# Shaping an antibody interface against a cupin domain

The target is a cupin type-2 domain-containing protein, shown here as a sequence that may be one domain of a longer chain.

Target: MAIPHVTPGQAIDIRPSADDPDGARTVALFKSRDLEVMRLVLTAGKALPPHKVAHEITIQCISGALAVTTDAGRHQLQAGQLLYLDREAVHDVLALEDAMALVTVVLP

The binder is an antibody Fv, made of a heavy (VH) and a light (VL) variable domain.

Starting design: VH: QVQLQQSGADLVRPGASVKLSCTASGFDITFYNMHWVKQRPEQGLEWIGRISIALRSIKYAPKFQDKATLTADTSSNTAYLQLSSLTSEDTAVYYCGRILHSDSWGQGTTLTVSS VL: DIVMTQSQKLMSTSVGDRVSITCKASQIVNSNVAWYQQKPGQSPKPLIYLASYRHTGVPDRFTGSGSGTDFTLTINNVQSDDLADYFCLQHYSDPYTFGAGTKLELK

Modelled complex:
Amino acid sequence: MAIPHVTPGQAIDIRPSADDPDGARTVALFKSRDLEVMRLVLTAGKALPPHKVAHEITIQCISGALAVTTDAGRHQLQAGQLLYLDREAVHDVLALEDAMALVTVVLP
Amino acid sequence: QVQLQQSGADLVRPGASVKLSCTASGFDITFYNMHWVKQRPEQGLEWIGRISIALRSIKYAPKFQDKATLTADTSSNTAYLQLSSLTSEDTAVYYCGRILHSDSWGQGTTLTVSS
Amino acid sequence: DIVMTQSQKLMSTSVGDRVSITCKASQIVNSNVAWYQQKPGQSPKPLIYLASYRHTGVPDRFTGSGSGTDFTLTINNVQSDDLADYFCLQHYSDPYTFGAGTKLELK
Repeated sequence: MAIPHVTPGQAIDIRPSADDPDGARTVALFKSRDLEVMRLVLTAGKALPPHKVAHEITIQCISGALAVTTDAGRHQLQAGQLLYLDREAVHDVLALEDAMALVTVVLP
Repeated sequence: QVQLQQSGADLVRPGASVKLSCTASGFDITFYNMHWVKQRPEQGLEWIGRISIALRSIKYAPKFQDKATLTADTSSNTAYLQLSSLTSEDTAVYYCGRILHSDSWGQGTTLTVSS
Repeated sequence: DIVMTQSQKLMSTSVGDRVSITCKASQIVNSNVAWYQQKPGQSPKPLIYLASYRHTGVPDRFTGSGSGTDFTLTINNVQSDDLADYFCLQHYSDPYTFGAGTKLELK
């Protein structure tokens, strides 16, 4: 997947475009030396399977609600809430309803 | 405290249109799916559709595609269900809600279509 | 459309009993099933989401189970306050569809 070219300091609109034929879907917003940011869109009941990343991540729920499950338990994340996960934390993400989130990944 | 307040009971003639309202407090409807559900004693609960402002998504059950129109007004935090070309089959209680969350649905609006 | 069948239309029970209400989907819906309680003159109250998770404030005596096509709502230690209609909902595929309901009454 080609990641859009974004200039440092340039604002991008993360909202789904009314004119976008792909609509509200998961897309990579940008990848820099240190960060990858994606807009995650999941329909109710869909999940990203358990996985982990080398460094810390944040998950910010923009719309709807998600459940993030780790070995420490299950945490509900509603619109307007943010959590972060420590490096190497195994987690999955489940949409409790149609949901949208920003995921920021710290890169090695 | 989360609450959904729906418009009051309405009595209308066949062929008319009606617009039912659902005003939320305790959350911003911009960022949640708002659903509408029809209930009749013999037909049970029927899902009409959902609207998500943030996802720019409106979905209808096929049965309601030509009957219902879902809209929302973020400035008043209110979702709307418009029903057109009313018939006696549209006599029902109509609920709004987030439905997959813990909070209560709206109290319901009784619509009666009678000649 | 996915049909949700609640084969038990009416169930009679006693306080303290254990009751199981079933719901069968006409095709696989994974775990995308919710359960609702509705008392006369009231709107439905959410009980269970994603087949087995209780909503906040729902007593522990309510448990949901199942996946795929067969789902069960179990009420342990039935109380008089549990007299209601109970509906399942699938939200796996549009249009969302409800079961016809199961009425729980005391003997």

The site spans strands and loops of the target. It includes the R15–A18 loop, I62–A65, R74–A79 and the L94–M100 stretch, where the acidic E97 and D98 lie among nonpolar residues. Binder residues always carry a VH or VL label here, and unlabelled residues are the target's. Numbering runs sequentially along each chain and follows no antibody scheme.

All structures and binding outcomes described here come from computational prediction, not from experiment. Each variant is built on the current lead, initially the starting design, and compared with it.

## CDR-H2 and the neighbouring CDR-H1

The first variant combines VH A54F and VH S57I in CDR-H2. The alanine only grazes P16, S63 and M100, and the serine has no lasting contact. The pair is predicted to bind more tightly and becomes the current lead. VH F54 packs against R15, P16, I62, S63 and M100, while VH I57 rests on D98. Larger nonpolar side chains probably cover surface that the small ones left open.

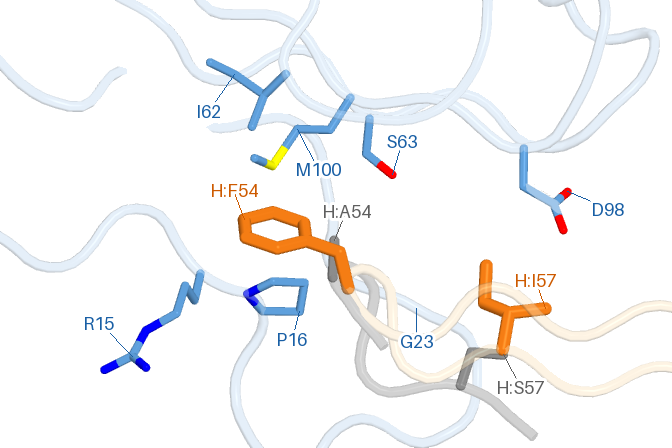
VH A54F and VH S57I near R15, P16, I62, D98 and M100, with old side chains gray, new ones orange and target residues blue. Throughout, dashed lines are the polar contacts of just the one model drawn; the discussion ignores those that don't recur across predictions.

Next come VH N33S, VH R56M and VL Y96R. The asparagine lies against E97 and D98 and hydrogen-bonds to the D98 backbone, the arginine touches A18, and the tyrosine brushes A44 and L96. Predicted binding is essentially unchanged, so the lead stays. VH S33 bonds to D98, VH M56 covers P16 through A18, and VL R96 remains marginal. Lost packing by VH L55 and VH I57 may offset the additions.

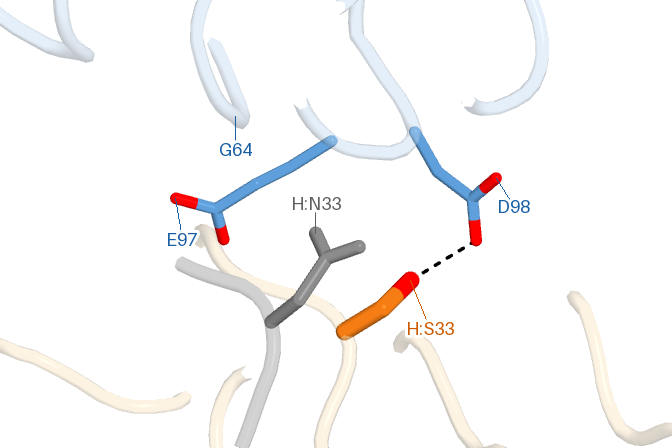
VH N33S beside G64, E97 and D98.

VH F31L, VH Y32E and VL Y49A replace three aromatics. The phenylalanine bonds through its backbone to S63 and G64, VH Y32 packs and bonds at A79, and the framework residue VL Y49 lies on Q76. This variant comes out behind in the prediction. The backbone bonds survive, but VL A49 loses contact and VH E32 sits near E97. Charge repulsion and reduced packing are both plausible causes.

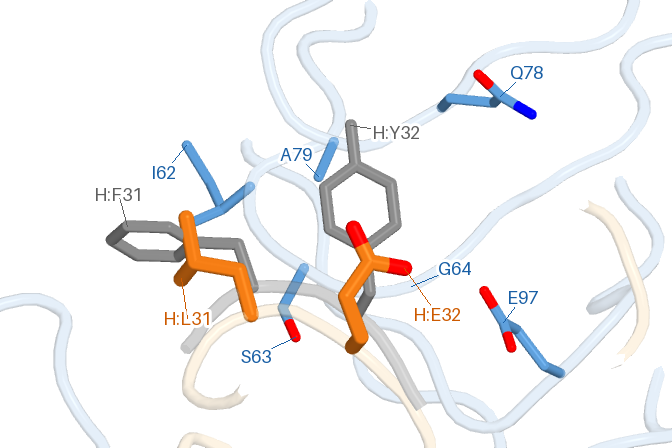
VH F31L and VH Y32E with S63, G64, A79 and E97.

Back in CDR-H2, VH S52T changes a serine that skims S63 and D98, and VH L55Y changes a leucine packed on D98, A99 and M100. The result is a large predicted loss. VH Y55 reaches P16 and bonds to the A99 and M100 backbone, but VH T52 makes no steady contact, and VH N33 and VH I57 stop packing on D98. The added bulk may unsettle the fit around that aspartate.

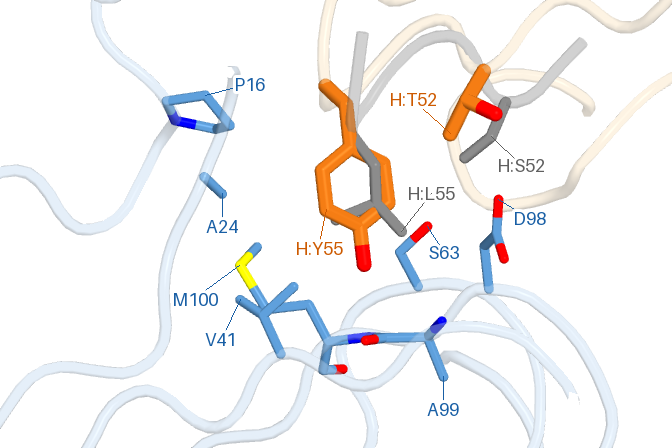
VH L55Y and VH S52T near P16, D98, A99 and M100.

## The light chain and the flanking heavy-chain contacts

VL Y53K replaces a CDR-L2 tyrosine resting on R74, and VL Y96H replaces the one that brushes A44 and L96. The prediction shows little difference, and the lead is retained. VL K53 hardly reaches R74, and VL H96 hardly reaches A44. Neither tyrosine appears essential.

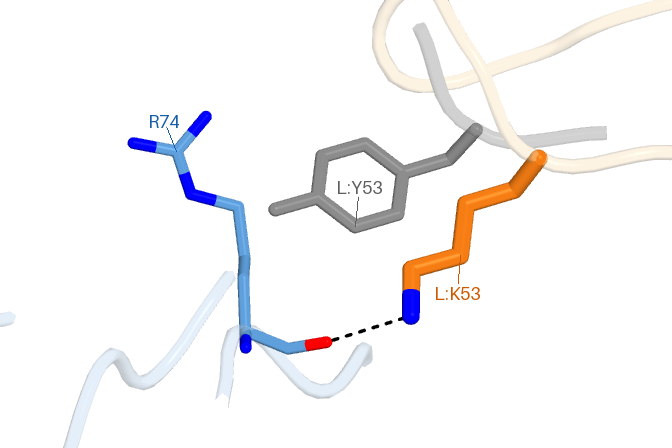
VL Y53K next to R74.

Another variant pairs VH F31L, at the backbone contact with S63 and G64, with VH I57S, at the contact with D98. Together they are expected to hurt. VH L31 keeps the backbone bonds and adds packing on A79, whereas VH S57 lets go of D98. That missing contact is the more visible explanation, though the leucine may contribute.

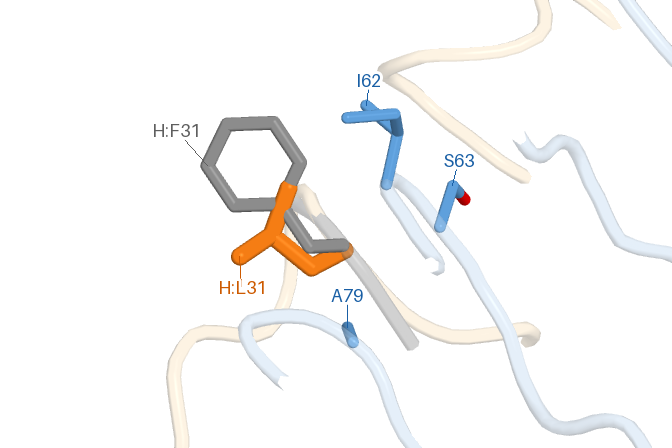
VH F31L with I62, S63 and A79.

VH F31T alters the same CDR-H1 position, alongside VH R50A and VL L50V. The arginine forms a salt bridge with D98, and the leucine packs on R74, L94 and L96. Weaker binding is predicted. VH T31 preserves the backbone bonds, but VH A50 loses the target and VL V50 no longer reaches L94. VH K59 takes over the salt bridge, apparently without making up for the lost packing.

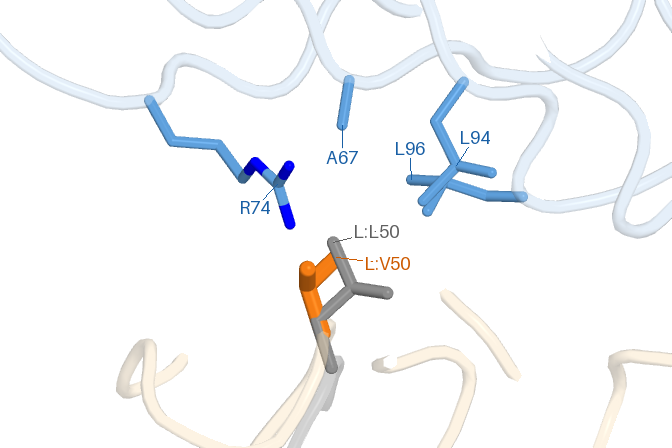
VL L50V among A67, R74, L94 and L96.

The VH F31L and VH I57S pair returns with VH L100T, which changes a CDR-H3 leucine only lightly touching Q76 and L96. This variant falls far behind in the prediction. VH T100 bonds to the L96 backbone, but VH L31 loses its S63 bond, and packing on Q78 by VH H101 and on R74 by VL L50 disappears. Since the pair alone costs less, the threonine seems to add to the damage, perhaps by shifting its neighbours.

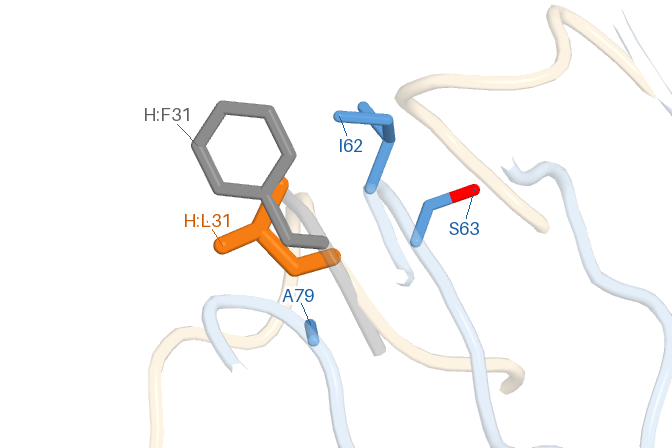
VH F31L facing I62, S63 and A79.

## The R15 loop and the surface around D98

VH T30I, VH Y32Q and VH R56Y are introduced together. The threonine grazes S63, the tyrosine packs and bonds at A79, and the arginine touches A18. They give a predicted gain, making this the current lead. VH I30 and VH Q32 make only glancing contact, but VH Y56 bonds to R15 and packs along R15, S17 and A18. The backbones of VH I53 and VH F54 also bond to R15. A neutral aromatic probably suits this positively charged loop better than another arginine does.

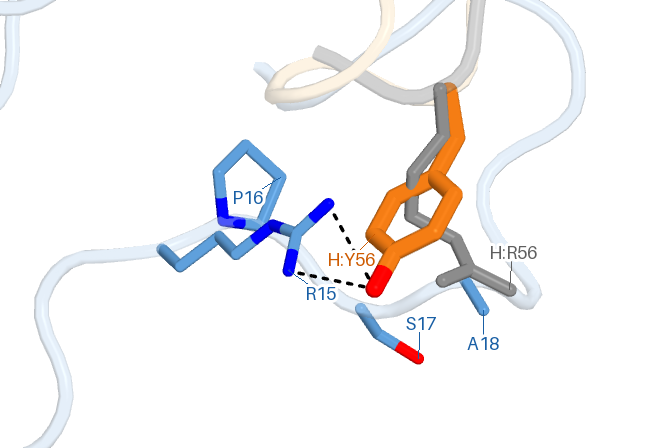
VH R56Y along R15, P16, S17 and A18.

The next variant carries VH S52Y, VH L55V and VH R98Y. The serine now packs on D98, the leucine spans P16 and D98 through M100, and the arginine just reaches E97. It is predicted to bind much more weakly. VH Y52 contacts S63 and D98, but VH V55 keeps only P16 and VH Y98 has no steady partner. The ring may crowd a small space while the shorter valine leaves M100 less covered.

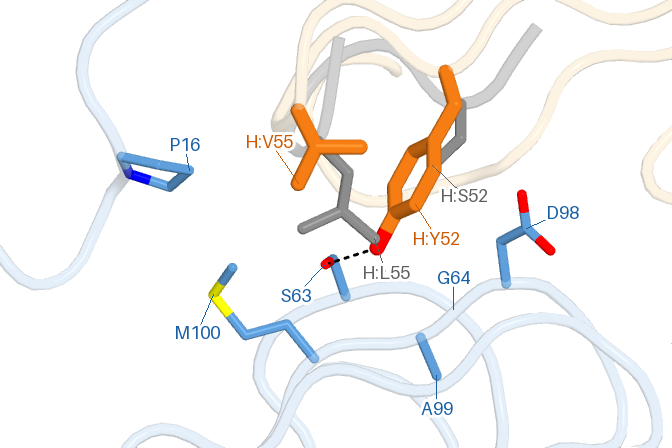
VH L55V and VH S52Y with P16, S63, D98 and M100.

VH F54G changes the ring packed on R15, I62, S63 and M100. It comes with VH L55R, at the adjoining leucine over P16 and D98 through M100, and VL Y53N, at the R74 contact. The combination is expected to hurt badly. VH G54 and VL N53 scarcely touch the target, VH R55 reaches toward V41 and L42, and hydrogen bonds to R15 are lost. Stripping the nonpolar cover from I62 and M100 is a likely cause.

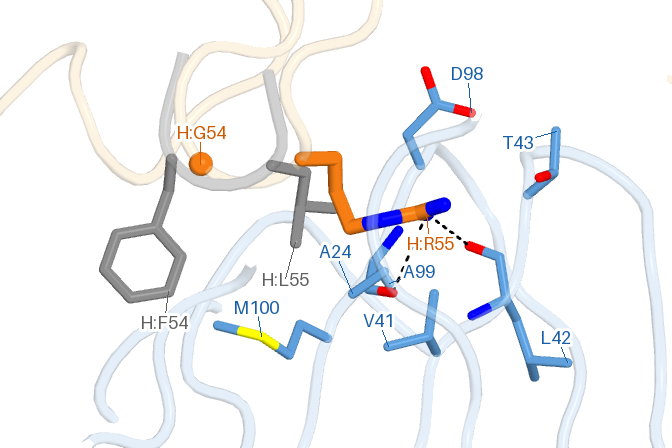
VH L55R and VH F54G, shown with V41, L42, D98, A99 and M100.

VH I30T, VH Y56R and VH I57S restore starting residues. VH I30 grazes R15 and S63, the tyrosine lies along the R15 loop, and VH I57 packs on D98. A predicted loss follows. VH T30 loses contact and VH S57 barely reaches D98. VH R56 bonds to the P16 backbone but brings its positive charge close to R15, which probably counts against it.

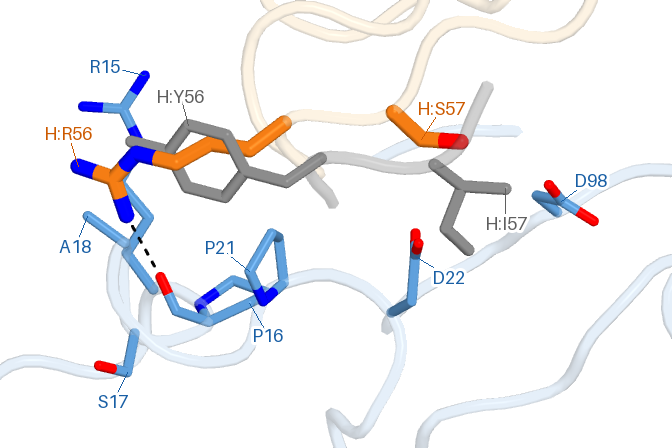
VH Y56R and VH I57S near R15, P16, A18 and D98.

Then come VH F31Y, VH I57H and VL L50S. Besides its backbone bonds, the phenylalanine now packs on I62. The isoleucine rests on D98, and the leucine on R74, L94 and L96. The variant comes out behind in the prediction. VH H57 adds hydrogen bonds to D22 and D98, but VH Y31 leaves I62 and VL S50 leaves both target leucines. The new polar contacts apparently do not repay the nonpolar ones.

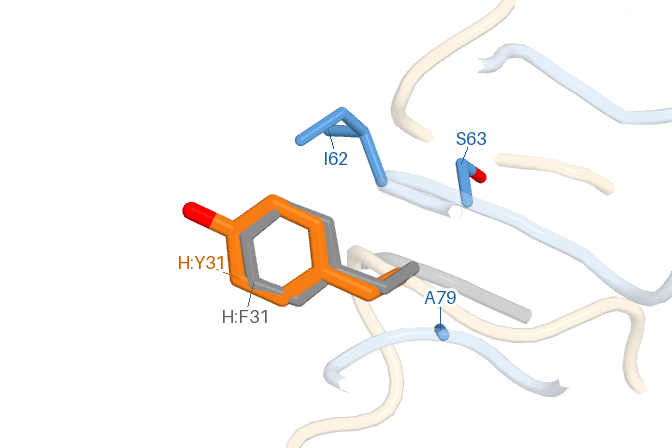
VH F31Y beside I62, S63 and A79.

## CDR-H3 and the approaches to E97 and D98

VH Q32Y, VH L55I and VH H101F span all three heavy-chain loops. The glutamine skims S63 and A79, the leucine covers P16 and D98 through M100, and the histidine packs on Q78 and bonds to E97. This set is expected to help and becomes the current lead. VH Y32 regains A79, VH I55 holds P16, D98 and M100, and VH F101 spreads over A65, Q76, Q78, L96 and E97. VH N33 gains bonds to E97, and VH S52 one to D98. Broader CDR-H3 packing is a plausible reason, although no substitution is tested alone.

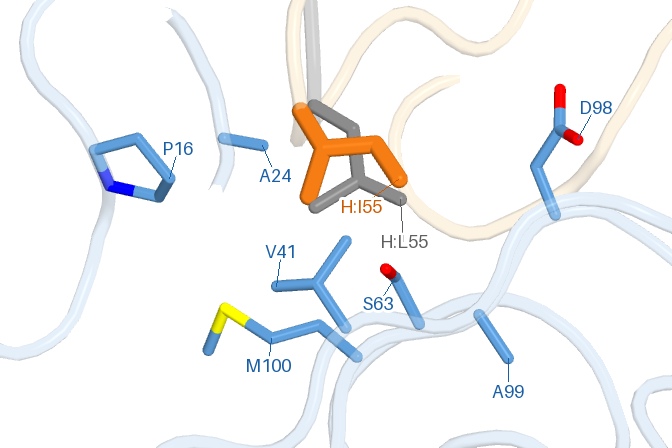
VH L55I among P16, D98, A99 and M100.

VH Y56R and VH F101H change the aromatics on the R15 loop and the A65–Q78–L96 patch, while VL H91G changes a histidine that brushes G45 and L96. The prediction is for weaker binding. VH H101 bonds to E97 but gives up Q76 and Q78, and VL G91 remains peripheral. With VH R56 in place, the bonds to R15 from VH positions 53, 54 and 56 vanish. Both aromatics probably contribute to the lead's fit.

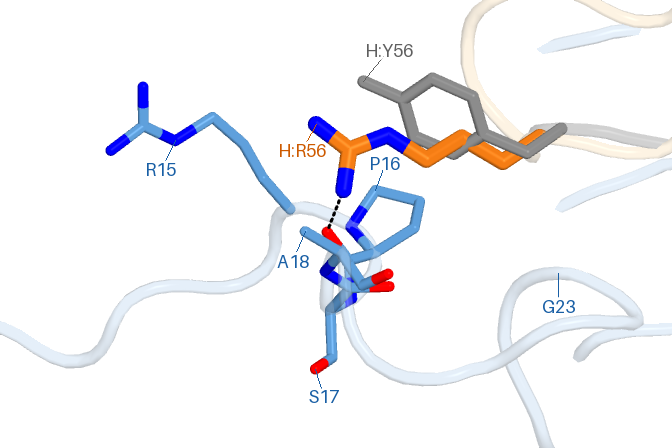
VH Y56R against R15, P16 and A18.

VH F31Y, VH S52D and VL Y49R replace residues that hydrogen-bond to the G64 backbone, D98 and Q76, respectively. The predicted loss is large. VH Y31 and VL R49 keep their bonds, but VH D52 puts a negative charge beside D98. E97 also loses a hydrogen bond from VH N33 and a salt bridge from VH R98. Repulsion at this acidic patch is the likeliest explanation.

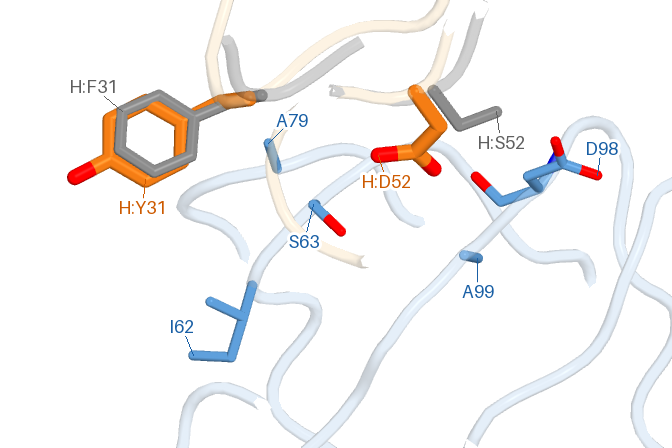
VH F31Y and VH S52D with I62, S63, A79 and D98.

## What the target asks of a binder

The best design overall carries VH T30I, A54F, L55I, R56Y, S57I and H101F, with the light chain unchanged. It is predicted to bind far more tightly than the starting design, and its interface is modelled with confidence.

Final design: VH: QVQLQQSGADLVRPGASVKLSCTASGFDIIFYNMHWVKQRPEQGLEWIGRISIFIYIIKYAPKFQDKATLTADTSSNTAYLQLSSLTSEDTAVYYCGRILFSDSWGQGTTLTVSS VL: DIVMTQSQKLMSTSVGDRVSITCKASQIVNSNVAWYQQKPGQSPKPLIYLASYRHTGVPDRFTGSGSGTDFTLTINNVQSDDLADYFCLQHYSDPYTFGAGTKLELK

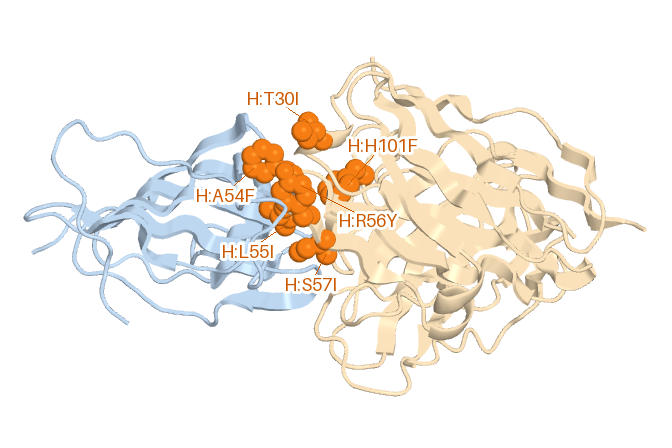
The final complex, with the target pale blue, the binder pale orange and side chains that differ from the start as orange spheres.

Because the substitutions come in groups, preferences at single positions are inferences. The predictions favor a largely nonpolar CDR-H2: phenylalanine at VH 54 over I62 and M100, leucine or isoleucine at VH 55, tyrosine at VH 56 along the R15 loop, and isoleucine at VH 57 against D98. They also favor phenylalanine at VH 101, across A65, Q76, Q78 and L96.

The acidic E97 and D98 pair with hydrogen-bond donors at VH N33 and the small VH S52, and with positive charges at VH R50 and VH R98. At the edges, the predictions favor keeping VH F31, VH L100, VL Y49 and VL L50, while VL 53 and VL 96 look more tolerant.

They disfavor acidic side chains near E97 or D98, arginine facing R15, anything larger than serine at VH 52, and smaller or polar replacements for the nonpolar contacts. On this surface, an extra hydrogen bond is seldom predicted to make up for lost packing.